Side-chain edits to a nanobody against a ribonuclease P protein

The ribonuclease P protein component from Proteinivorax presents a site that mixes positive charge with nonpolar surface. Lysines and arginines lie among tyrosines, valines and a leucine, so a binder must accommodate charged groups that favor water while covering side chains that favor burial. The binder here is a 113-residue nanobody (VHH). All structures and binding outcomes below are predicted by computation, and none is measured.

Target sequence: MANFLPLKKDSEFRHIYKVGFSKATKHLVVYCIKNDDNNRLPRIGFVASKKIGNAVVRNRYRRLMKEALKTVNEFSGYDLIVLARPRIVKADFKTICKDVNFLLKRQNIFR

Starting nanobody: QVQLQESGGGLVQPGGSLRLSCAASGTDFDIDELGWYRQAPGKERELVASILFGDITDYAESVEGRFTISRDNVKNTLYLQMNSLKPEDTAMYYCRDNFDDSWGQGTQVTVSS

This is the structural model for those sequences.
Amino acid sequence: MANFLPLKKDSEFRHIYKVGFSKATKHLVVYCIKNDDNNRLPRIGFVASKKIGNAVVRNRYRRLMKEALKTVNEFSGYDLIVLARPRIVKADFKTICKDVNFLLKRQNIFR
Amino acid sequence: QVQLQESGGGLVQPGGSLRLSCAASGTDFDIDELGWYRQAPGKERELVASILFGDITDYAESVEGRFTISRDNVKNTLYLQMNSLKPEDTAMYYCRDNFDDSWGQGTQVTVSS
């Protein structure tokens, strides 16, 4: 079970978007940046744009992405943004979990 | 399936301007990382400009201040405005959707006196 803290400041999001590494599936994108202190908790942001749906729908998919990431224990040393793409609304939770795990492996985060 | 088609290339004198367009379909246009790349003869393809989620832009040092990347999310069209063109800018220019690893066919830009 991974413990992590939220990204809060817009500047933190913009930094990761600009300098971080990203990989995507048709349902979501993971941005990652290696943090300076591998011993601190990862900071994670979950983002769903207005194209996903209304506020209720966006909150649902942010929560699903968060729960999917909690099933992964092996991303210490990284800060992440998990961004929903519009097609996520056609995916079930199992698919979201599979995508999150796949993308972390592709970025060599998973050990 | 993502389809990208560039246009707007041509022959121009040094100091001139061109505007490249890339019509896109099948992409999450406003979310995806989109970019312009170029390849001169005998050289590797290099990033020229990119536009990210939240309209964050980035430019190669060699074009910063002269080129501007932008997009029109209604028309699903990516643009590259190229001003103060130099012979060194001569290359085939490609647009790319980095999340789908999709490339256009390219449009030739030739800067020659």

Numbering is sequential along each chain and follows no antibody scheme. The starting design meets the target through its binding loops: D28, D30, I31 and D32 in CDR1, F53 and I56 in CDR2, and F99 and D100 in CDR3. Every edit is in the binder, and each mutant is built on and compared with the current lead, initially the starting design.

1. The first mutant combines D to Y at position 30 with I to W at position 56. D30 forms a salt bridge with target K51, and I56 lies against target R14, Y17 and K18. If tested, the mutant should come out behind the current lead. No reliable binding pose emerges, and the edits are dropped. The lost charge or the added bulk could be responsible.

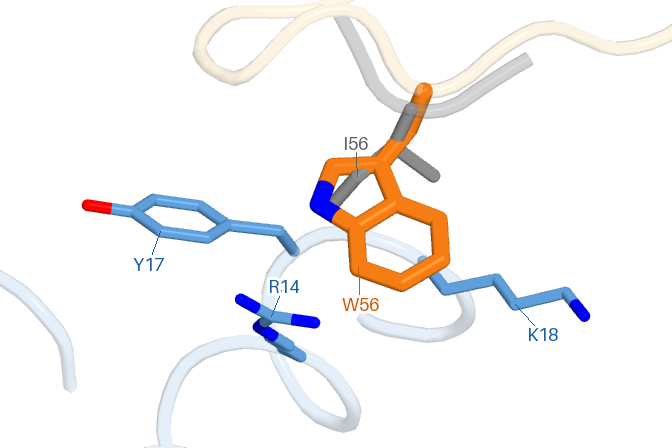
I to W at position 56 beside target R14, Y17 and K18, with the old side chain gray, the new one orange and target residues blue. In every panel, a dashed line is a polar contact in that particular model; only those that persist from model to model count as bonds in the text.

2. The edits are D to A at position 32 and G to L at position 54. D32 pairs with target R85, while G54 only grazes target R14. According to the structural model, the pair increases binding, and both edits carry forward. A32 makes no lasting contact, but L54 covers target R14 and Y17. Binder I31 also reaches target R85, and binder E33 hydrogen-bonds to target S22, although binder F53 leaves target L83. The added nonpolar contact may outweigh the lost salt bridge.

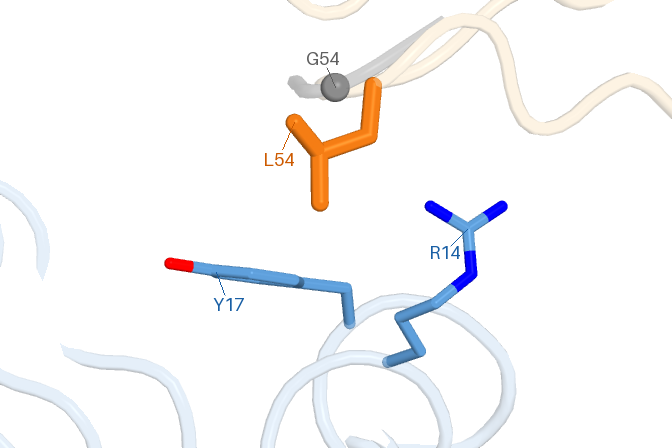
G to L at position 54, with target R14 and Y17.

3. The single edit is I to Q at position 56, where isoleucine rests on target R14 and K18. Binding is predicted to worsen sharply. The model cannot place the mutant with confidence, and the edit is not kept. With these particular neighbors, the binder may depend on isoleucine's contact with the hydrocarbon stems of the basic side chains.

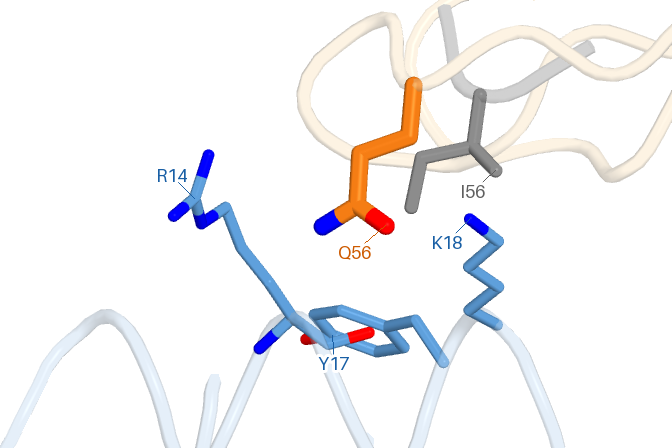
I to Q at position 56, with target R14, Y17 and K18.

4. This mutant has D to E at position 30, L to A at position 52 and F to Y at position 53. D30 pairs with target K51, L52 brushes target Y17, and F53 sits against that tyrosine. It is expected to outperform the current lead, and replaces it. Y53 spans target Y17, S49 and L83, and binder T57 gains a backbone hydrogen bond to target K18. E30 and A52 touch little. Tyrosine's longer reach plausibly helps, though its effect is not isolated.

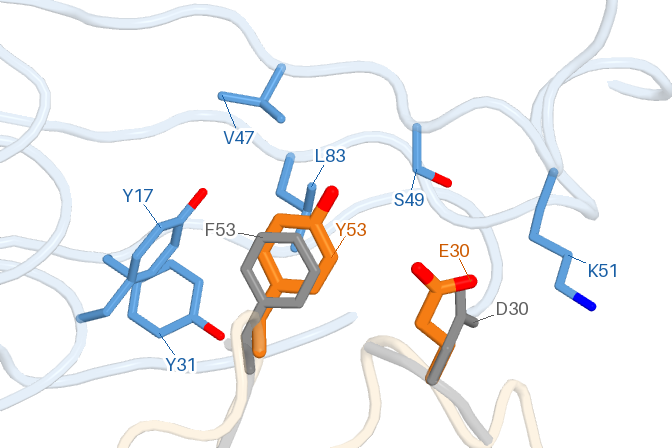
F to Y at position 53 and D to E at position 30, with target Y17, S49, K51 and L83.

5. The edits are I to P at position 31 and Y to K at position 53. I31 contacts target L83 and R85, and Y53 contacts target Y17, S49 and L83. The model indicates a large decrease in binding, so neither is retained. P31 keeps L83 and makes a backbone hydrogen bond to target Y31, while K53 keeps only Y17. Binder D28 switches its salt bridge from target R85 to K51, suggesting that CDR1 shifts. Lysine probably also fills the ring's space poorly.

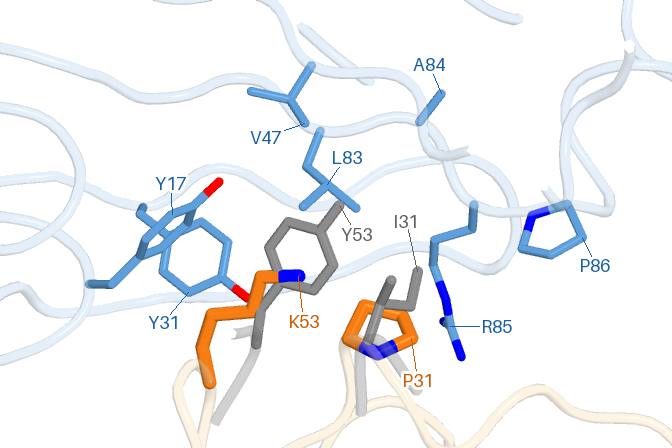
Y to K at position 53 and I to P at position 31, with target Y17, Y31, L83 and R85.

6. E to K at position 33 reverses the charge of a residue that hydrogen-bonds to target S22. Predicted binding improves, and the mutant becomes the current lead. K33 lightly touches target G20, S22 and Y31, and binder D58 settles against target K18. However, binder I31 loses target L83, and binder L54 loses target R14 and Y17. The contacts do not explain the gain.

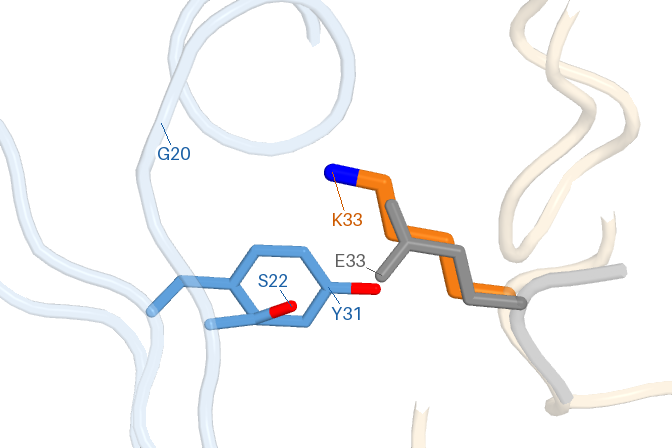
E to K at position 33, with target G20, S22 and Y31.

7. This mutant pairs D to S at position 28 with Y to D at position 53. D28 forms a salt bridge with target R85 and abuts P86, while Y53 covers target Y17, S49 and L83. If tested, it should fall far behind the current lead. It has no dependable pose and is discarded. A salt bridge is removed and a carboxylate replaces a ring on largely nonpolar surface, and either could be costly.

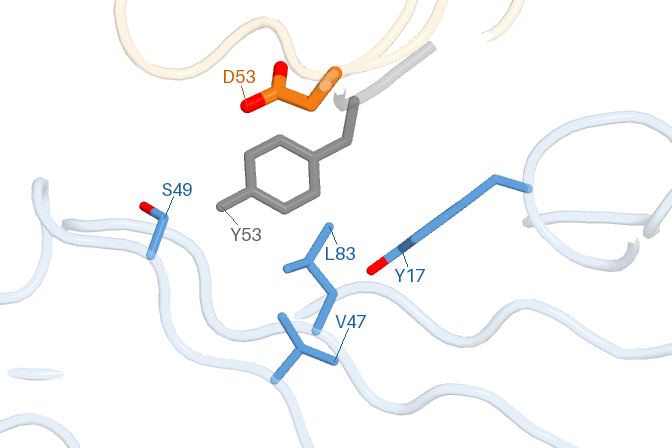
Y to D at position 53, overlaid on the earlier design's pose, with target Y17, V47, S49 and L83.

8. The edits are E to Q at position 30, I to E at position 31 and I to D at position 56. E30 pairs with target K51, I31 leans on target R85, and I56 contacts target R14, Y17 and K18. In the model, the combination greatly decreases binding. No settled pose is found, and the current lead stands. Acids might seem suited to these basic neighbors, but they probably cannot replace the packing that the isoleucines supply.

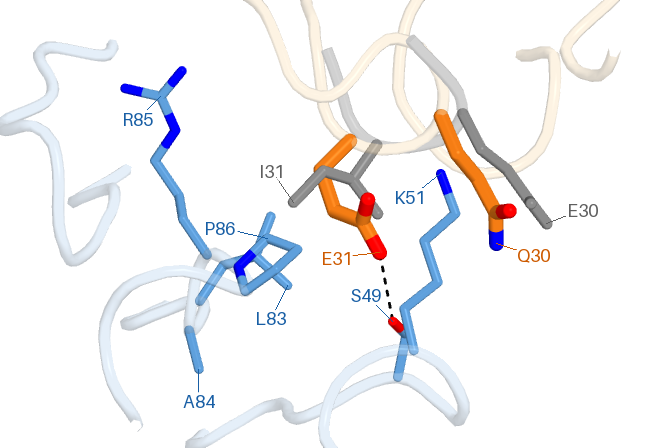
I to E at position 31 and E to Q at position 30, with target K51, L83, R85 and P86.

9. This mutant carries E to D at position 30 and D to K at position 58. E30 forms a salt bridge with target K51, and D58 lies against target K18. Binding is predicted to hold about level, and the edits are not adopted. D30 touches K51 without the salt bridge, K58 only skims K18, and binder N98 loses a hydrogen bond to target S22. These interactions appear to matter little here.

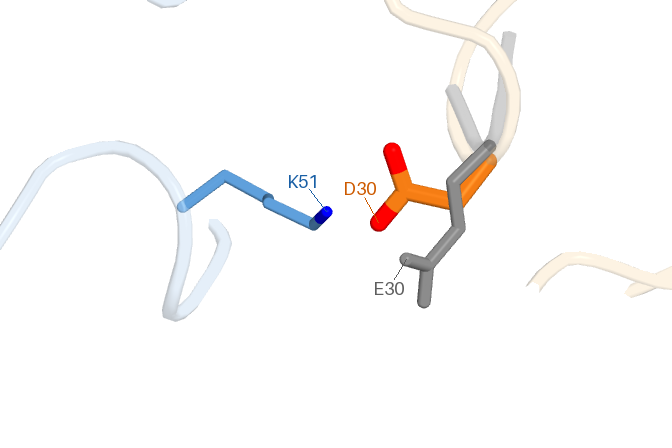
E to D at position 30, with target K51.

10. The edits are Y to L at position 53 and D to T at position 100. Y53 rests on target Y17, S49 and L83, and D100 pairs with target R85. The mutant is expected to finish well behind the current lead. Its pose is uncertain, and it is set aside. Leucine lacks a flat aromatic face and threonine lacks a charge, but the two costs cannot be separated.

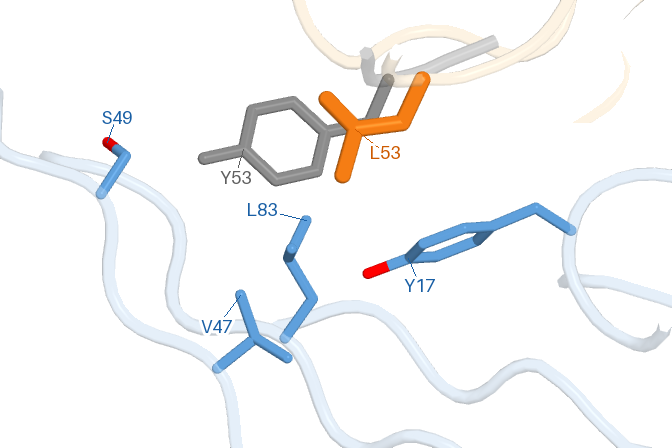
Y to L at position 53, with target Y17, V47, S49 and L83.

11. This mutant has L to M at position 34, I to Q at position 56 and D to R at position 58. L34 has no consistent target contact, I56 meets target R14, Y17 and K18, and D58 meets K18. According to the structural model, binding increases, and all three edits carry forward. Q56 and R58 keep their predecessors' partners, while M34 stays off the target. Binder I31 gains target L83 and P86, and binder K33 hydrogen-bonds to target S22. The contrast with mutant 3 suggests that glutamine's effect depends on the surrounding sequence.

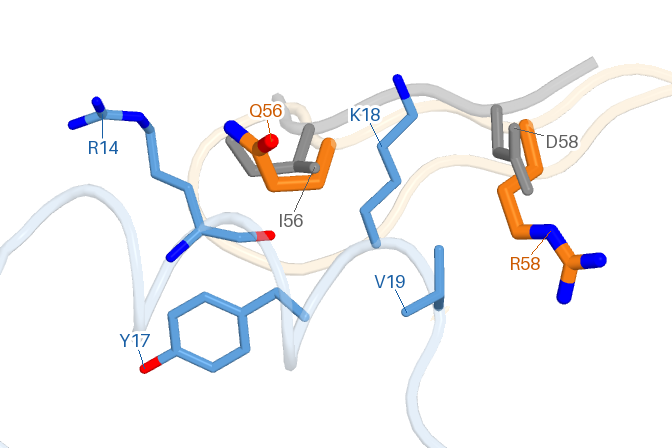
I to Q at position 56 and D to R at position 58, with target R14, Y17, K18 and V19.

12. The edits are A to V at position 52, L to V at position 54 and T to I at position 57. A52 grazes target Y17 and Y31, L54 contacts Y17, and T57 brushes target K18. Computed binding worsens, and the current lead is unchanged. Both valines contact Y17, and I57 remains marginal. Binder R58 moves to hydrogen-bond with the backbone of target K18 and V19, while binder I31 loses target P86. The changed branching may reseat CDR2 less favorably.

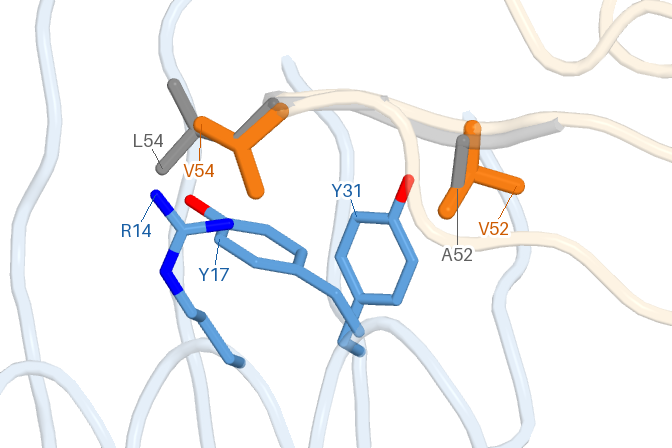
L to V at position 54 and A to V at position 52, with target R14, Y17 and Y31.

13. This mutant combines A to N at position 32 with N to I at position 98. Neither original residue holds a stable target contact. If tested, it should come out ahead of the current lead, so both edits are kept. N32 hydrogen-bonds to target R85, while I98 has no regular partner. Binder I31 gains target K51, binder A52 gains target Y31, and binder T57 regains its backbone bond to target K18. An amide oxygen suits arginine's hydrogen-bond donors, though I98 may contribute indirectly.

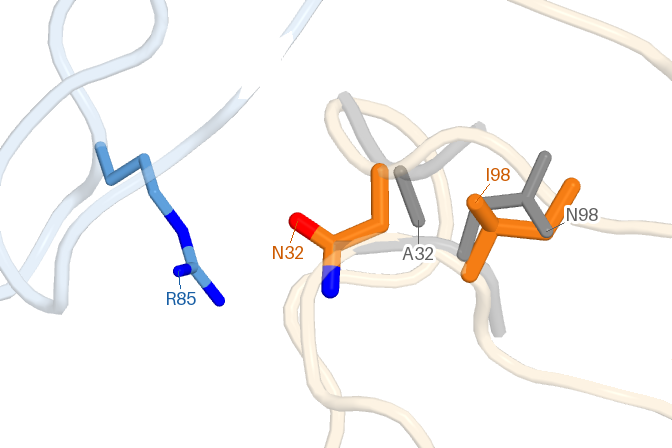
A to N at position 32 and N to I at position 98, with target R85.

14. The edits are Y to N at position 53 and L to D at position 54. Y53 contacts target Y17 and L83, and L54 contacts target R14 and Y17. The model predicts a steep decrease in binding. It finds no convincing pose, and the edits are dropped. Short polar side chains probably leave target Y17 without its nonpolar cover.

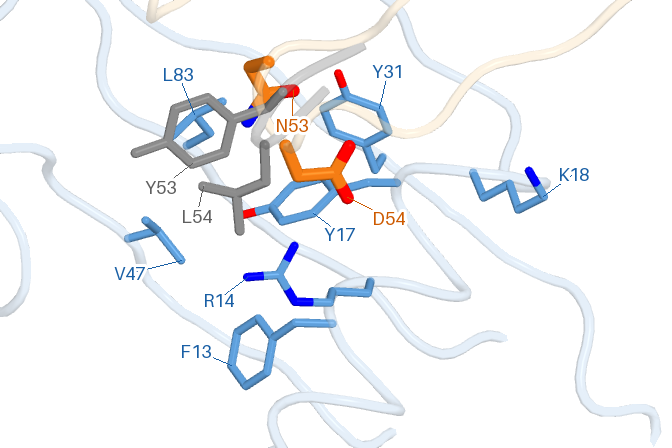
Y to N at position 53 and L to D at position 54, overlaid on the earlier design's pose, with target R14, Y17 and L83.

15. This mutant has A to V at position 52, T to Q at position 57 and D to L at position 100. A52 touches target Y31, T57 makes a backbone hydrogen bond to target K18, and D100 pairs with target R85. Predicted binding worsens greatly, and none is retained. V52 adds target Y17, but Q57 and L100 only graze their partners, and binder F99 loses target Y31. The missing salt bridge is a likely cost, although it is not isolated.

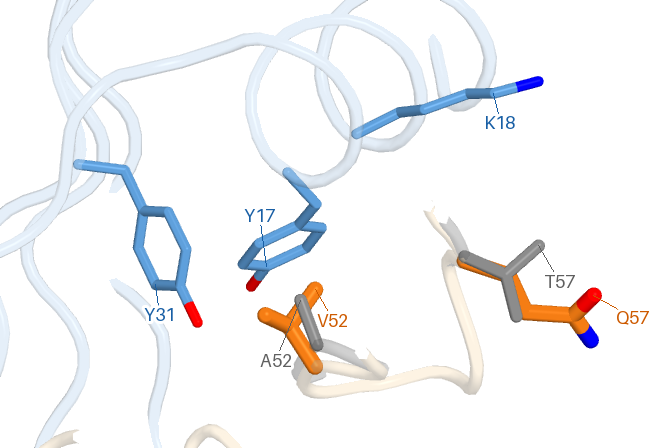
A to V at position 52 and T to Q at position 57, with target Y17, K18 and Y31.

16. The edits are I to V at position 31 and F to M at position 99. I31 reaches target K51, L83, R85 and P86, and F99 covers target S22, A24, V29 and Y31. The mutant should trail the current lead by a wide predicted margin, and it is discarded. V31 keeps only L83, M99 loses S22, and binder T57 loses its backbone bond. Both replacements are nonpolar, so size and shape probably matter beyond hydrophobicity.

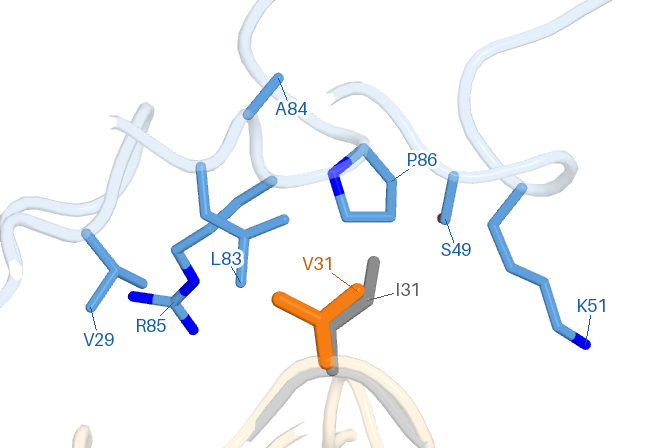
I to V at position 31, with target K51, L83, R85 and P86.

17. This mutant carries I to V at position 31, Y to F at position 53 and Q to V at position 56. I31 contacts target K51, L83, R85 and P86, Y53 contacts target Y17 and L83, and Q56 contacts target R14, Y17 and K18. According to the structural model, binding decreases, so the current lead stays. F53 keeps its partners and adds target V47 and S49, but V31 retains only R85 and V56 loses R14. The hydrogen bonds from binder N32 and T57 also disappear. The shorter valines seem likelier causes than the ring.

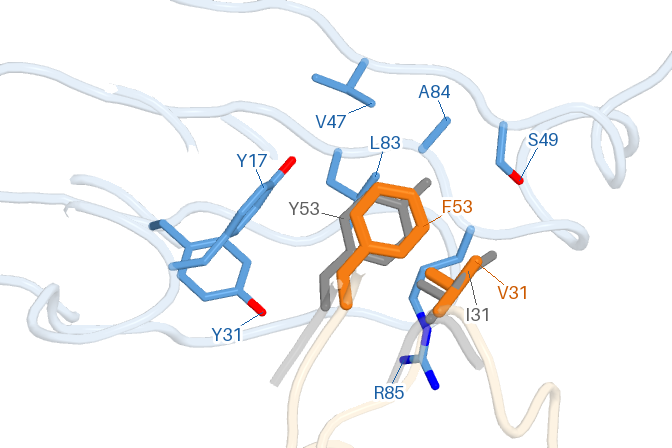
Y to F at position 53 and I to V at position 31, with target Y17, V47, S49, L83 and R85.

18. The single edit is Y to S at position 53, where the ring lies against target Y17 and L83. Binding is predicted to worsen markedly, and the edit is not kept. S53 touches only Y17. Binder I31 loses target K51 and L83, and binder N32 loses its bond to target R85. A hydroxyl alone appears insufficient, and the ring may also help hold CDR1 against the target.

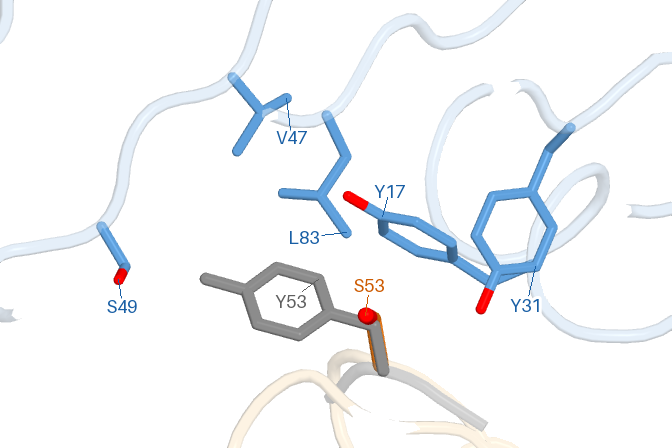
Y to S at position 53, with target Y17, V47, S49 and L83.

The best design overall is mutant 13, which accumulates the edits of mutants 2, 4, 6 and 11. Its interface is modelled with confidence, and it is predicted to bind far better than the starting design.

Final nanobody: QVQLQESGGGLVQPGGSLRLSCAASGTDFEINKMGWYRQAPGKERELVASIAYLDQTRYAESVEGRFTISRDNVKNTLYLQMNSLKPEDTAMYYCRDIFDDSWGQGTQVTVSS

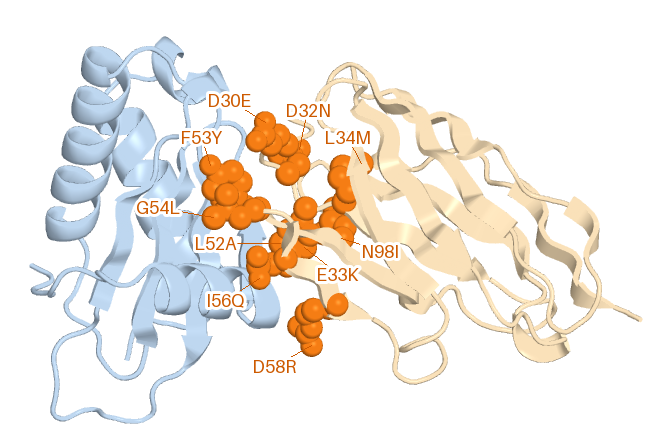
The final complex, with the target pale blue, the binder pale orange and side chains that differ from the start as orange spheres.

For this target, the predictions favor an aromatic ring at binder position 53, against target Y17 and L83. Serine alone there carries a large predicted cost, as do combinations containing lysine, aspartate, leucine or asparagine. They also favor isoleucine at binder position 31, spanning target K51 to P86, and phenylalanine at position 99, over target A24, V29 and Y31. The evidence for these two comes from combined edits.

Around target R85, the favored binder residues are aspartates at positions 28 and 100 and a hydrogen-bonding asparagine at 32. Along the target helix bearing R14, Y17 and K18, the preferred CDR2 has a small residue at 52, leucine at 54 and a backbone hydrogen bond from T57. Position 56 takes isoleucine or, in a suitable background, glutamine.

The target's positive charge does not call for acids everywhere, since the predictions favor lysine at binder position 33 and accommodate arginine at 58. They argue against removing the ring at 53, shortening the side chain at 31, giving up the aspartates that pair with target R85, or putting acids in place of the side chains that pack at 31, 54 and 56.